# A nanobody against the helical face of a Pseudomonas CdiI protein

## The starting interface

The starting design is a 117-residue nanobody that lies across helices of its target, a CdiI immunity protein domain-containing protein from Pseudomonas. All structures and changes in binding described here are computed, not measured.

Target sequence: MKRKPEYFVLRSLLFLFDIDNTHDDAREKIIVSKDVNDKEELAELFDILMKPEFLSYSEREREWCIETLIYYLEIDDNFDAIFTKITTYFDDDVEDQRQFMQVLLECLARYQHEHLKDDKA

Starting binder: QLQLVESGGGLVQAGGSLRLSCTASGSSRIMGWFRQGPGKEREFVASILKNLSIKYYVDSVKGRFTISRDNAKNTLYLQMNSLKSEDTAVYYCAANTSHNVSSYEHWGKGTRVTVSS

Predicted starting complex, target first:
Amino acid sequence: MKRKPEYFVLRSLLFLFDIDNTHDDAREKIIVSKDVNDKEELAELFDILMKPEFLSYSEREREWCIETLIYYLEIDDNFDAIFTKITTYFDDDVEDQRQFMQVLLECLARYQHEHLKDDKA
Amino acid sequence: QLQLVESGGGLVQAGGSLRLSCTASGSSRIMGWFRQGPGKEREFVASILKNLSIKYYVDSVKGRFTISRDNAKNTLYLQMNSLKSEDTAVYYCAANTSHNVSSYEHWGKGTRVTVSS
Repeated sequence: MKRKPEYFVLRSLLFLFDIDNTHDDAREKIIVSKDVNDKEELAELFDILMKPEFLSYSEREREWCIETLIYYLEIDDNFDAIFTKITTYFDDDVEDQRQFMQVLLECLARYQHEHLKDDKA
Repeated sequence: QLQLVESGGGLVQAGGSLRLSCTASGSSRIMGWFRQGPGKEREFVASILKNLSIKYYVDSVKGRFTISRDNAKNTLYLQMNSLKSEDTAVYYCAANTSHNVSSYEHWGKGTRVTVSS
């Protein structure tokens, strides 16, 4: 059964960075140490904090996350509906929300491809 | 039936460059490169999403390899710079026509790249 794209999927991914998440001094220090408006530093942040969480999801959940990102990026969404509803530990506001989500897509797609055992040949 | 034909493999000195091509008989949502080195499992190298031109790379090739696509020619490229002996492998072109981003249903026969020290 194919799940449809939903904003709550993206909010759930970003909950890792939300101030309403459980307090963790080490996680907070990592978050504030990265410039989320620099693509390389943002990808490093995702590698440290997002990758373990994402890989703990089922294969169907991981595909749902990635397809949701692709869907909203392809319809030229600006993601205001997400970024206006969350408050994060980021040291700076996210200046380019589409760029943020594109970096997220690039990271998640890489994690999924590296995790995949390819039985098709 | 989507068909993929790789070309451009060969023998190259470490530090050198090589460009692989993959001609497709039709369009696909995602195209990518995989490789299989001697005694190793096939591994992901890079892929490109057609509609967004978004590119994904395995860490070991980032900064050295560039994936690109010519949509008018249905051709996928892999520019490989600063080649290392570890890059020695058969390189496979692959295409994804489903909505599962990591499932590649179509594969070429591969092109061999040998990097000599």

Numbering is sequential along each chain, not by an antibody scheme. On one side, binder R29, L49, N51, L52 and V101 meet the acidic and aliphatic target stretch from E63 to E74. On the other, binder F44, I54, Y56, D59 and Y104 face the target stretch from Q102 to E114. Each round makes substitutions in the best binder so far, called the reference, and is judged against it.

## The CDR2 and CDR3 sides

Round 1 assesses N51K, and the binder is predicted to outperform the starting design by far. Asparagine hydrogen-bonds to target E74, whereas lysine lies against it, and the backbone of binder V101 gains a hydrogen bond to target E67. A positive charge plausibly suits this acidic surface, even without a salt bridge. K51 is carried forward.

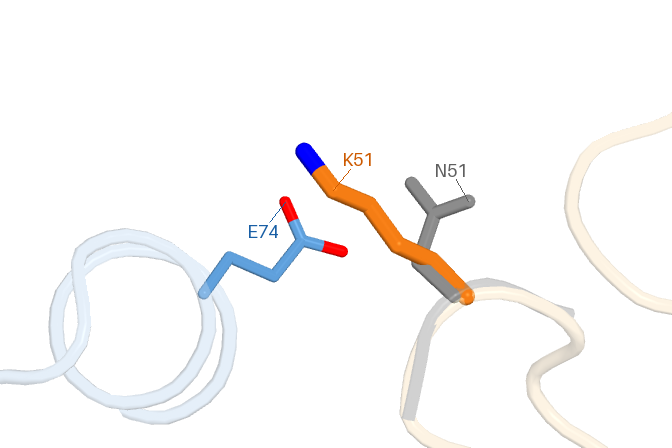
N51K beside target E74, with the old side chain gray, the new one orange and target residues blue. Each close-up shows one of several predicted models, with close polar atoms joined by dashes; some don't hold up in repeat predictions, and the text doesn't count them.

In round 2, V101Y with S103L disfavors predicted binding. Binder Y101 reaches beyond target I66 to I70, A109 and H113, while position 103 makes no lasting contact. However, binder D59 loses its salt bridge to target R110, and binder Y104 its hydrogen bond to target H113. The larger ring may gain contacts at its neighbors' expense. Neither substitution is kept.

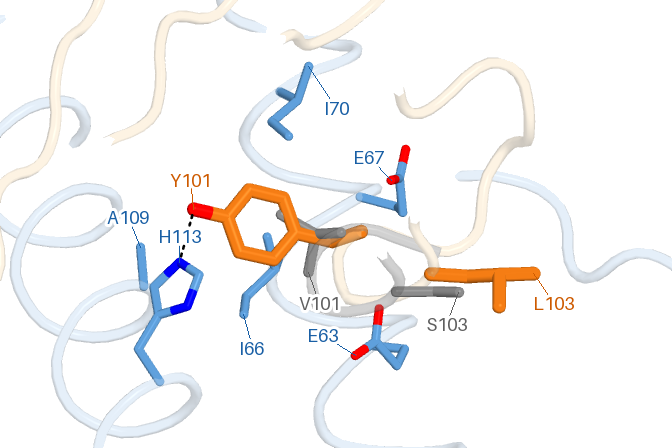
V101Y and S103L, with target E63, I66, E67, I70, A109 and H113.

The round 3 binder, bearing K55D and Y56L, is modelled to engage the target less tightly than the reference. Leucine touches target E106 and A109 but lacks tyrosine's contact with H113, and the salt bridge to target R110 disappears. Aspartate may also be unwelcome near target E106, which the lysine grazes. Both are dropped.

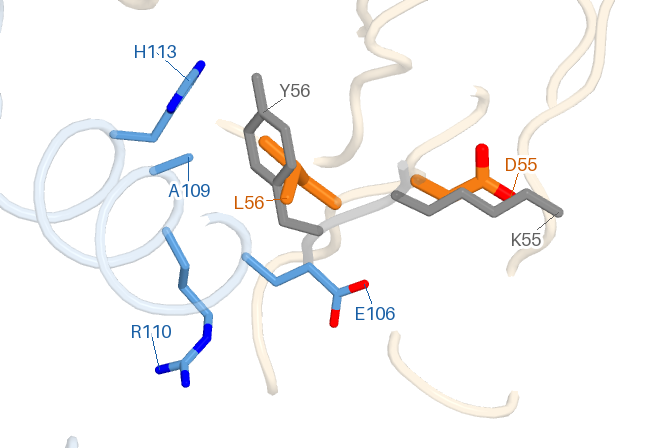
Y56L and K55D, with target E106, A109, R110 and H113.

The Y104H variant of round 4 is expected to bind far more weakly and is set aside. Tyrosine both rests against target H113 and hydrogen-bonds to it. The shorter histidine may be unable to do the same, although the variant cannot be placed reliably.

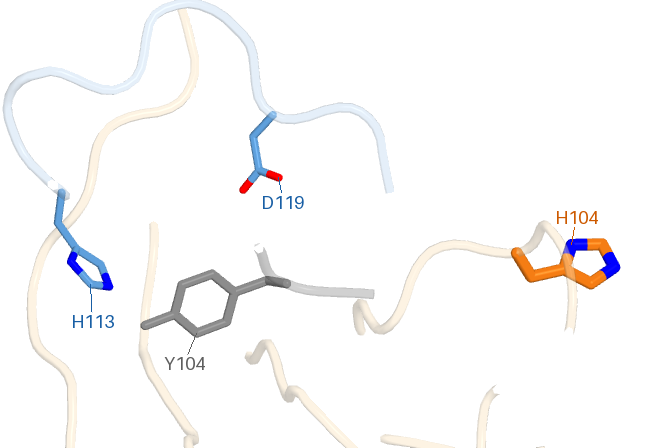
Y104H laid onto the earlier design's pose, with target H113 and D119.

## Position 56 and the CDR3 loop

Round 5 pairs Y56W with H99V, and the verdict is improved predicted binding. Tryptophan retains tyrosine's contact with target A109, though not with H113. Valine settles against target E67 and I70, where histidine only skims the surface, and binder R29 moves its salt bridge from target E67 to E74. This round cannot divide the credit, and both substitutions enter the reference.

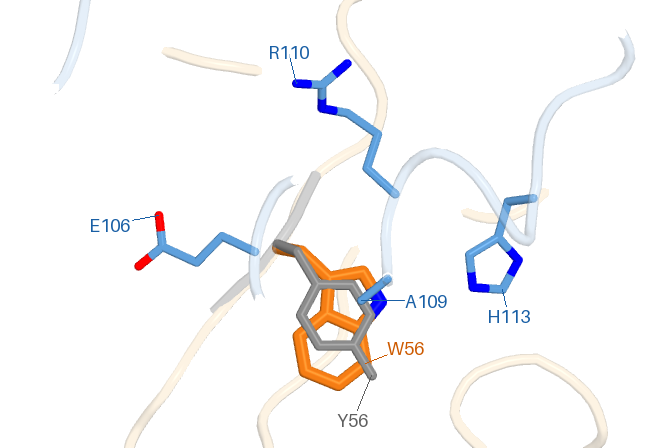
Y56W, with target E106, A109, R110 and H113.

Carrying W56Y and V101F in round 6, the design is predicted to be a much weaker binder. In the reference, binder W56 covers target A109, and binder V101 fits among target I66, A109 and Q112. A smaller ring at 56 or crowding at 101 could be responsible, but no dependable structure emerges. The reference stands.

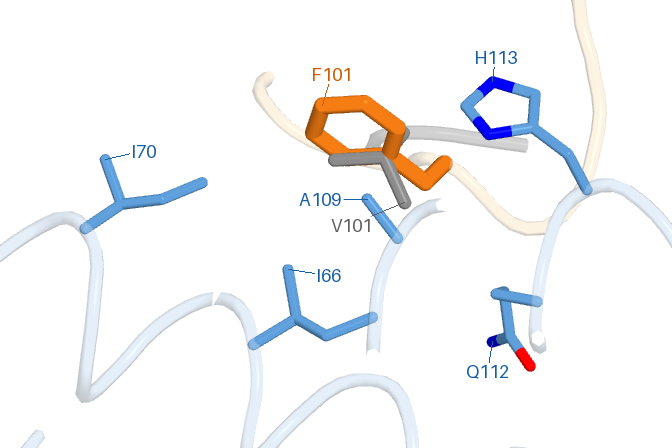
V101F, with target I66, I70, A109, Q112 and H113.

Round 7 assesses L49W with S98R, and the binder is computed to fall far short of the reference. Binder L49 sits on target I70, while binder S98 has no stable partner. Tryptophan may be too bulky for that aliphatic contact, though the variant's placement is uncertain. Both are discarded.

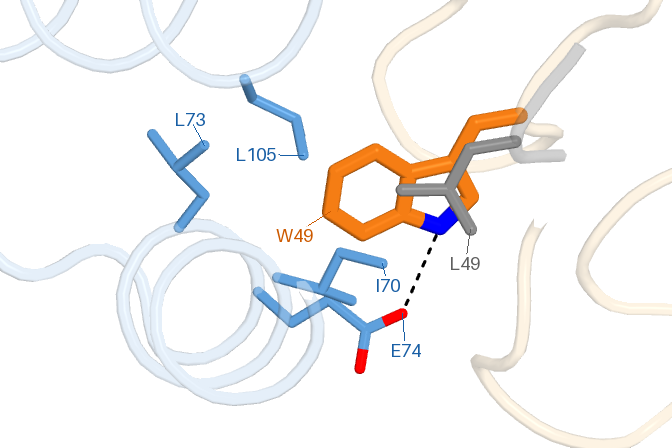
L49W, with target I70, L73, E74 and L105.

In round 8, K55T with V99H favors predicted binding. Threonine, like lysine, only grazes target E106, and the restored histidine gives up valine's packing. Binder R29 returns to target E67, and binder W56 extends over target R110 and H113, which suggests a better-seated tryptophan. Both substitutions are retained.

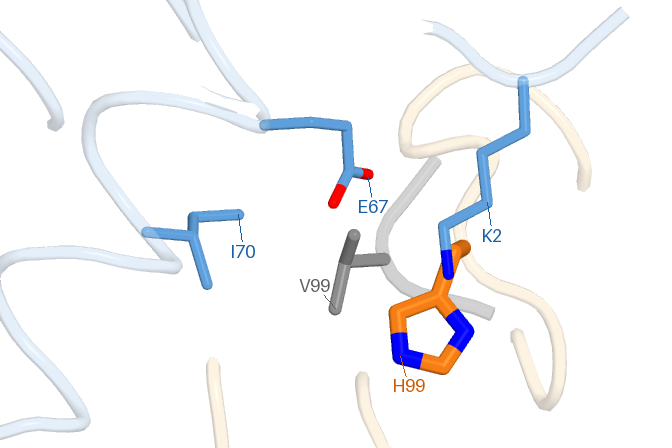
V99H, with target K2, E67 and I70.

The round 9 binder, bearing W56N, is modelled to engage the target far less tightly. Tryptophan now spans target E106, A109, R110 and H113 and hydrogen-bonds to H113. A small amide presumably cannot cover that surface, and the variant finds no convincing position. W56 stays.

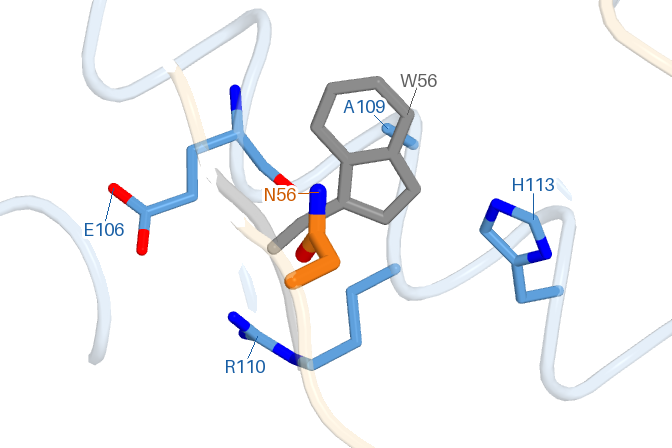
W56N, with target E106, A109, R110 and H113.

The round 10 variant, W56Y with H99V, is expected to bind much more weakly. Tyrosine loses the packing against target R110 and the hydrogen bond to target H113. Valine regains target E67 and I70, and binder R29 again switches to target E74, but these contacts apparently do not compensate. Neither substitution is adopted.

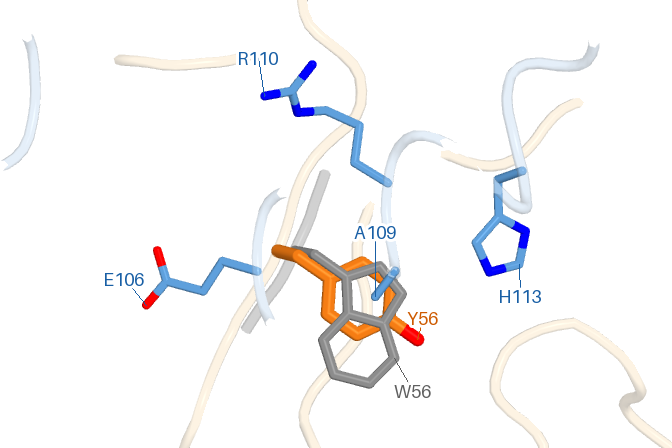
W56Y, with target E106, A109, R110 and H113.

Round 11 repeats W56Y with V101F, now alongside binder T55 and H99, and the result is poorer predicted binding. Phenylalanine spreads across target I66, E67, I70, A109 and H113, while tyrosine gives up target E106, R110 and the hydrogen bond to H113. As in round 2, broader contact at 101 comes without a net gain, and the reference is unchanged.

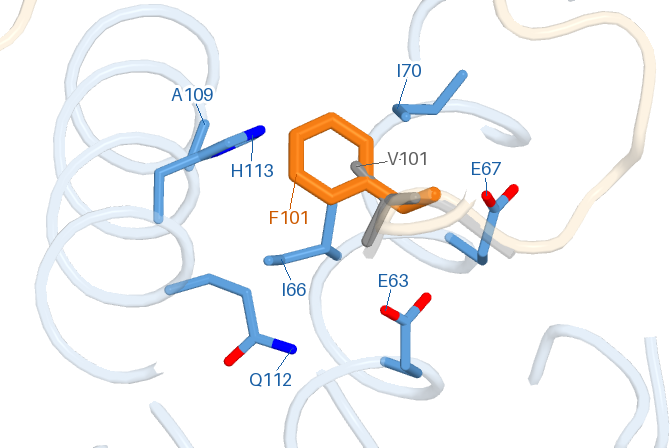
V101F, with target E63, I66, E67, I70, A109, Q112 and H113.

## Contacts around target E74, Q112 and H113

Carrying K51Y and S102F in round 12, the design is predicted to be a far weaker binder. The pair removes the positive charge beside target E74 and the small hydroxyl that bonds to target Q112. Either loss could matter, and there is no trustworthy structure to distinguish them. Both are rejected.

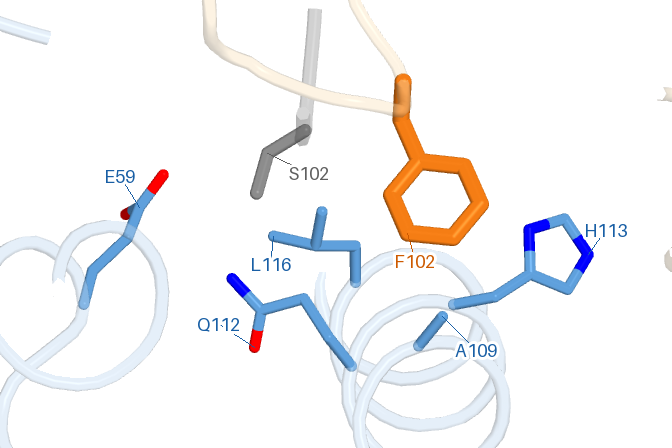
S102F, with target E59, A109, Q112, H113 and L116.

Round 13 assesses L52G with H99V, and the binder is computed to underperform the reference by a wide margin. Glycine removes the side chain resting on target L73 and E74 and may loosen the loop, whereas the replaced histidine makes only glancing contacts. The variant's binding geometry is unresolved, and it is not kept.

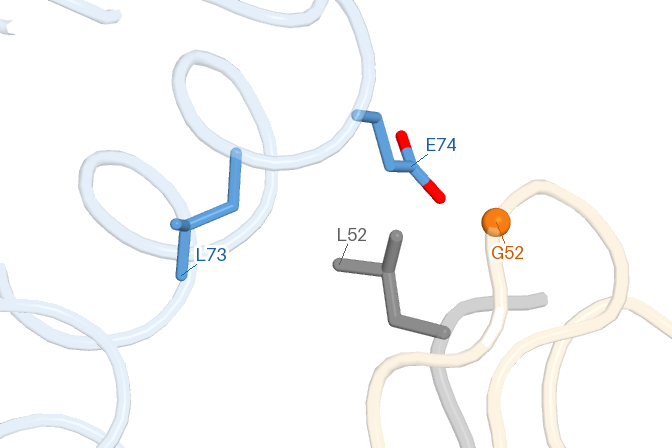
L52G, with target L73 and E74.

In round 14, Y104Q strongly disfavors predicted binding. Glutamine merely brushes target H113, binder W56 slips off target R110 and H113, and the salt bridge to target E67 breaks. Together with round 4, this suggests that a polar group cannot replace tyrosine's combination of ring and reach. Y104 remains.

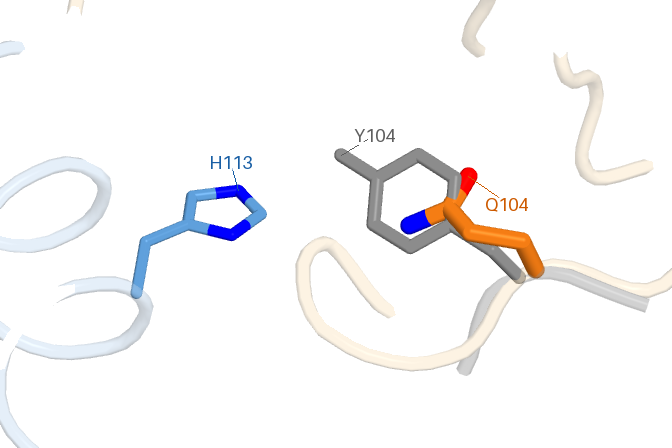
Y104Q beside target H113.

## The loop flanks and the surface around target A109

The round 15 binder, bearing K50V and S103L, is modelled to engage the target more tightly than the reference. Neither position holds a lasting contact with the target before or after, so the contacts do not explain the gain. Both substitutions are carried forward.

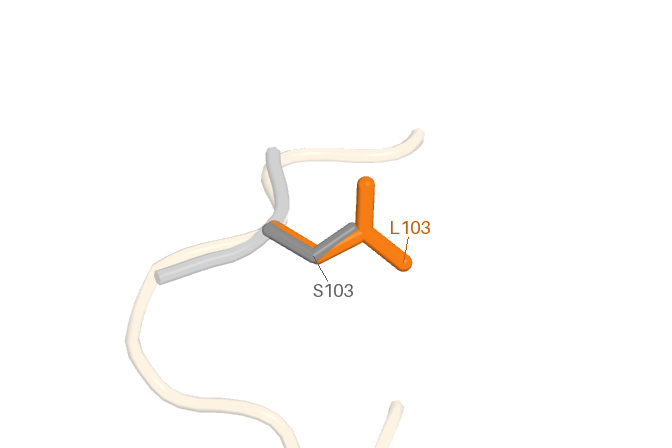
S103L, with no target residue close enough to be drawn.

The W56Y variant of round 16 is expected to bind far more weakly. Tyrosine still meets target E106, A109 and H113, but loses R110 and the hydrogen bond to H113. This single substitution isolates the value of W56, which probably lies in the indole's breadth and hydrogen bonding. Tryptophan is retained.

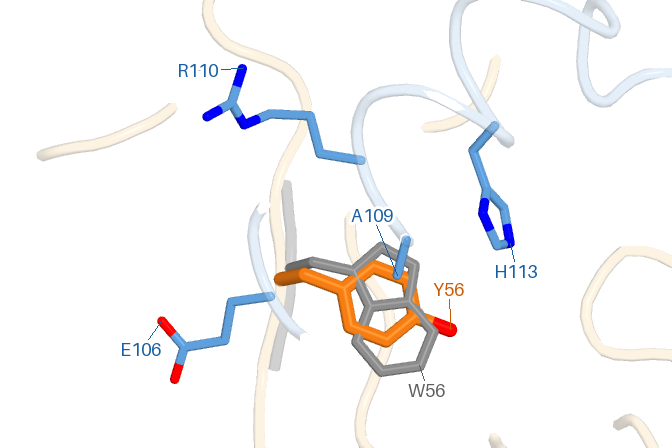
W56Y, with target E106, A109, R110 and H113.

Round 17 combines W56Q and Y104P, and predicted binding is much poorer. Both aromatic side chains that hydrogen-bond to target H113 are removed, and proline may also distort the backbone. No reliable complex is obtained, and the reference holds.

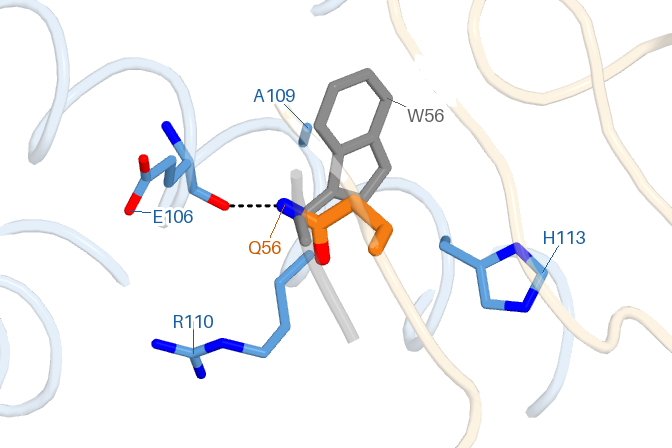
W56Q, with target E106, A109, R110 and H113.

Carrying H99V alone in round 18, the design is predicted to be a weaker binder. Valine exchanges histidine's contact with target K2 for E67 and I70, binder R29 shifts to target E74, and binder W56 loses its packing against target R110 and H113. This points to tryptophan as the likely source of the gain in round 5. H99 stays.

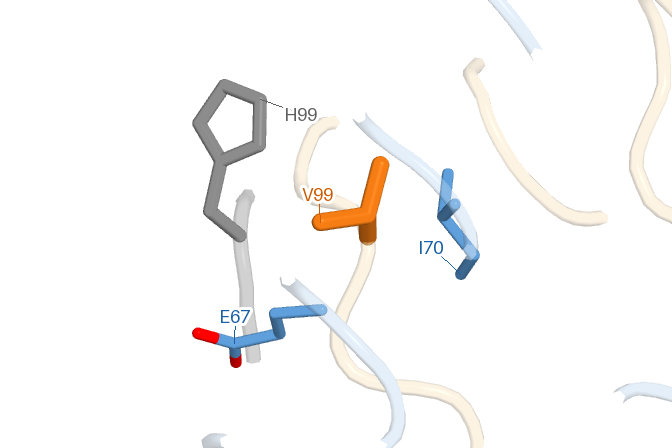
H99V, with the old binder laid onto the new pose beside target E67 and I70.

Round 19 assesses S98Y, and the binder is computed to perform far below the reference. Neither side chain engages the target steadily, yet binder W56 loses target R110, and binder V58 and D59 lose their hold on target E114. The cost therefore seems indirect, perhaps through a change in loop shape. Serine is kept.

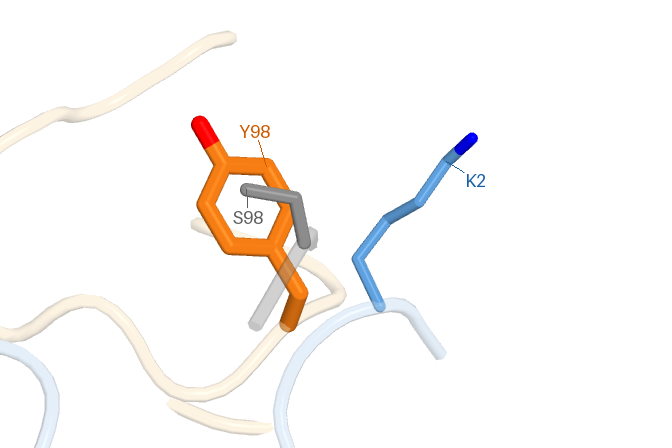
S98Y, with target K2.

## The interface as a whole

The best design is that of round 15. It differs from the start by K50V, N51K, K55T, Y56W and S103L, and is predicted to bind far better, through a confidently modelled interface.

Final binder: QLQLVESGGGLVQAGGSLRLSCTASGSSRIMGWFRQGPGKEREFVASILVKLSITWYVDSVKGRFTISRDNAKNTLYLQMNSLKSEDTAVYYCAANTSHNVSLYEHWGKGTRVTVSS

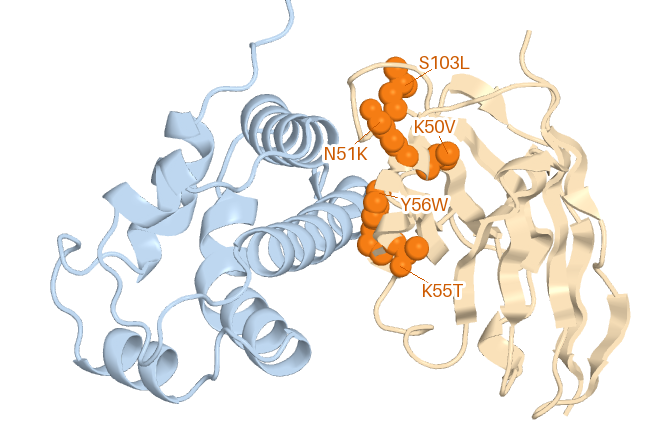
The final complex, with the target pale blue, the binder pale orange and side chains that differ from the start as orange spheres.

The predictions favor a binder anchored by aromatic residues around target H113: tryptophan at 56, broad enough to reach target E106, A109 and R110 as well, and tyrosine at 104. They also favor lysine at 51, beside the acidic target E74. The best design keeps salt bridges from binder R29 to target E67 and from binder D59 to target R110.

Leucines at binder positions 49 and 52, valine at 101 and serine at 102 appear to suit target I70, L73, I66 and Q112, respectively, although the evidence comes only from paired substitutions. The same caution applies to binder V50, T55 and L103, which have little or no target contact.

The predictions argue against shrinking either aromatic anchor, placing tyrosine at 98 or exchanging histidine for valine at 99. On this target, added local contact is a poor trade when it draws binder W56 away from its helix.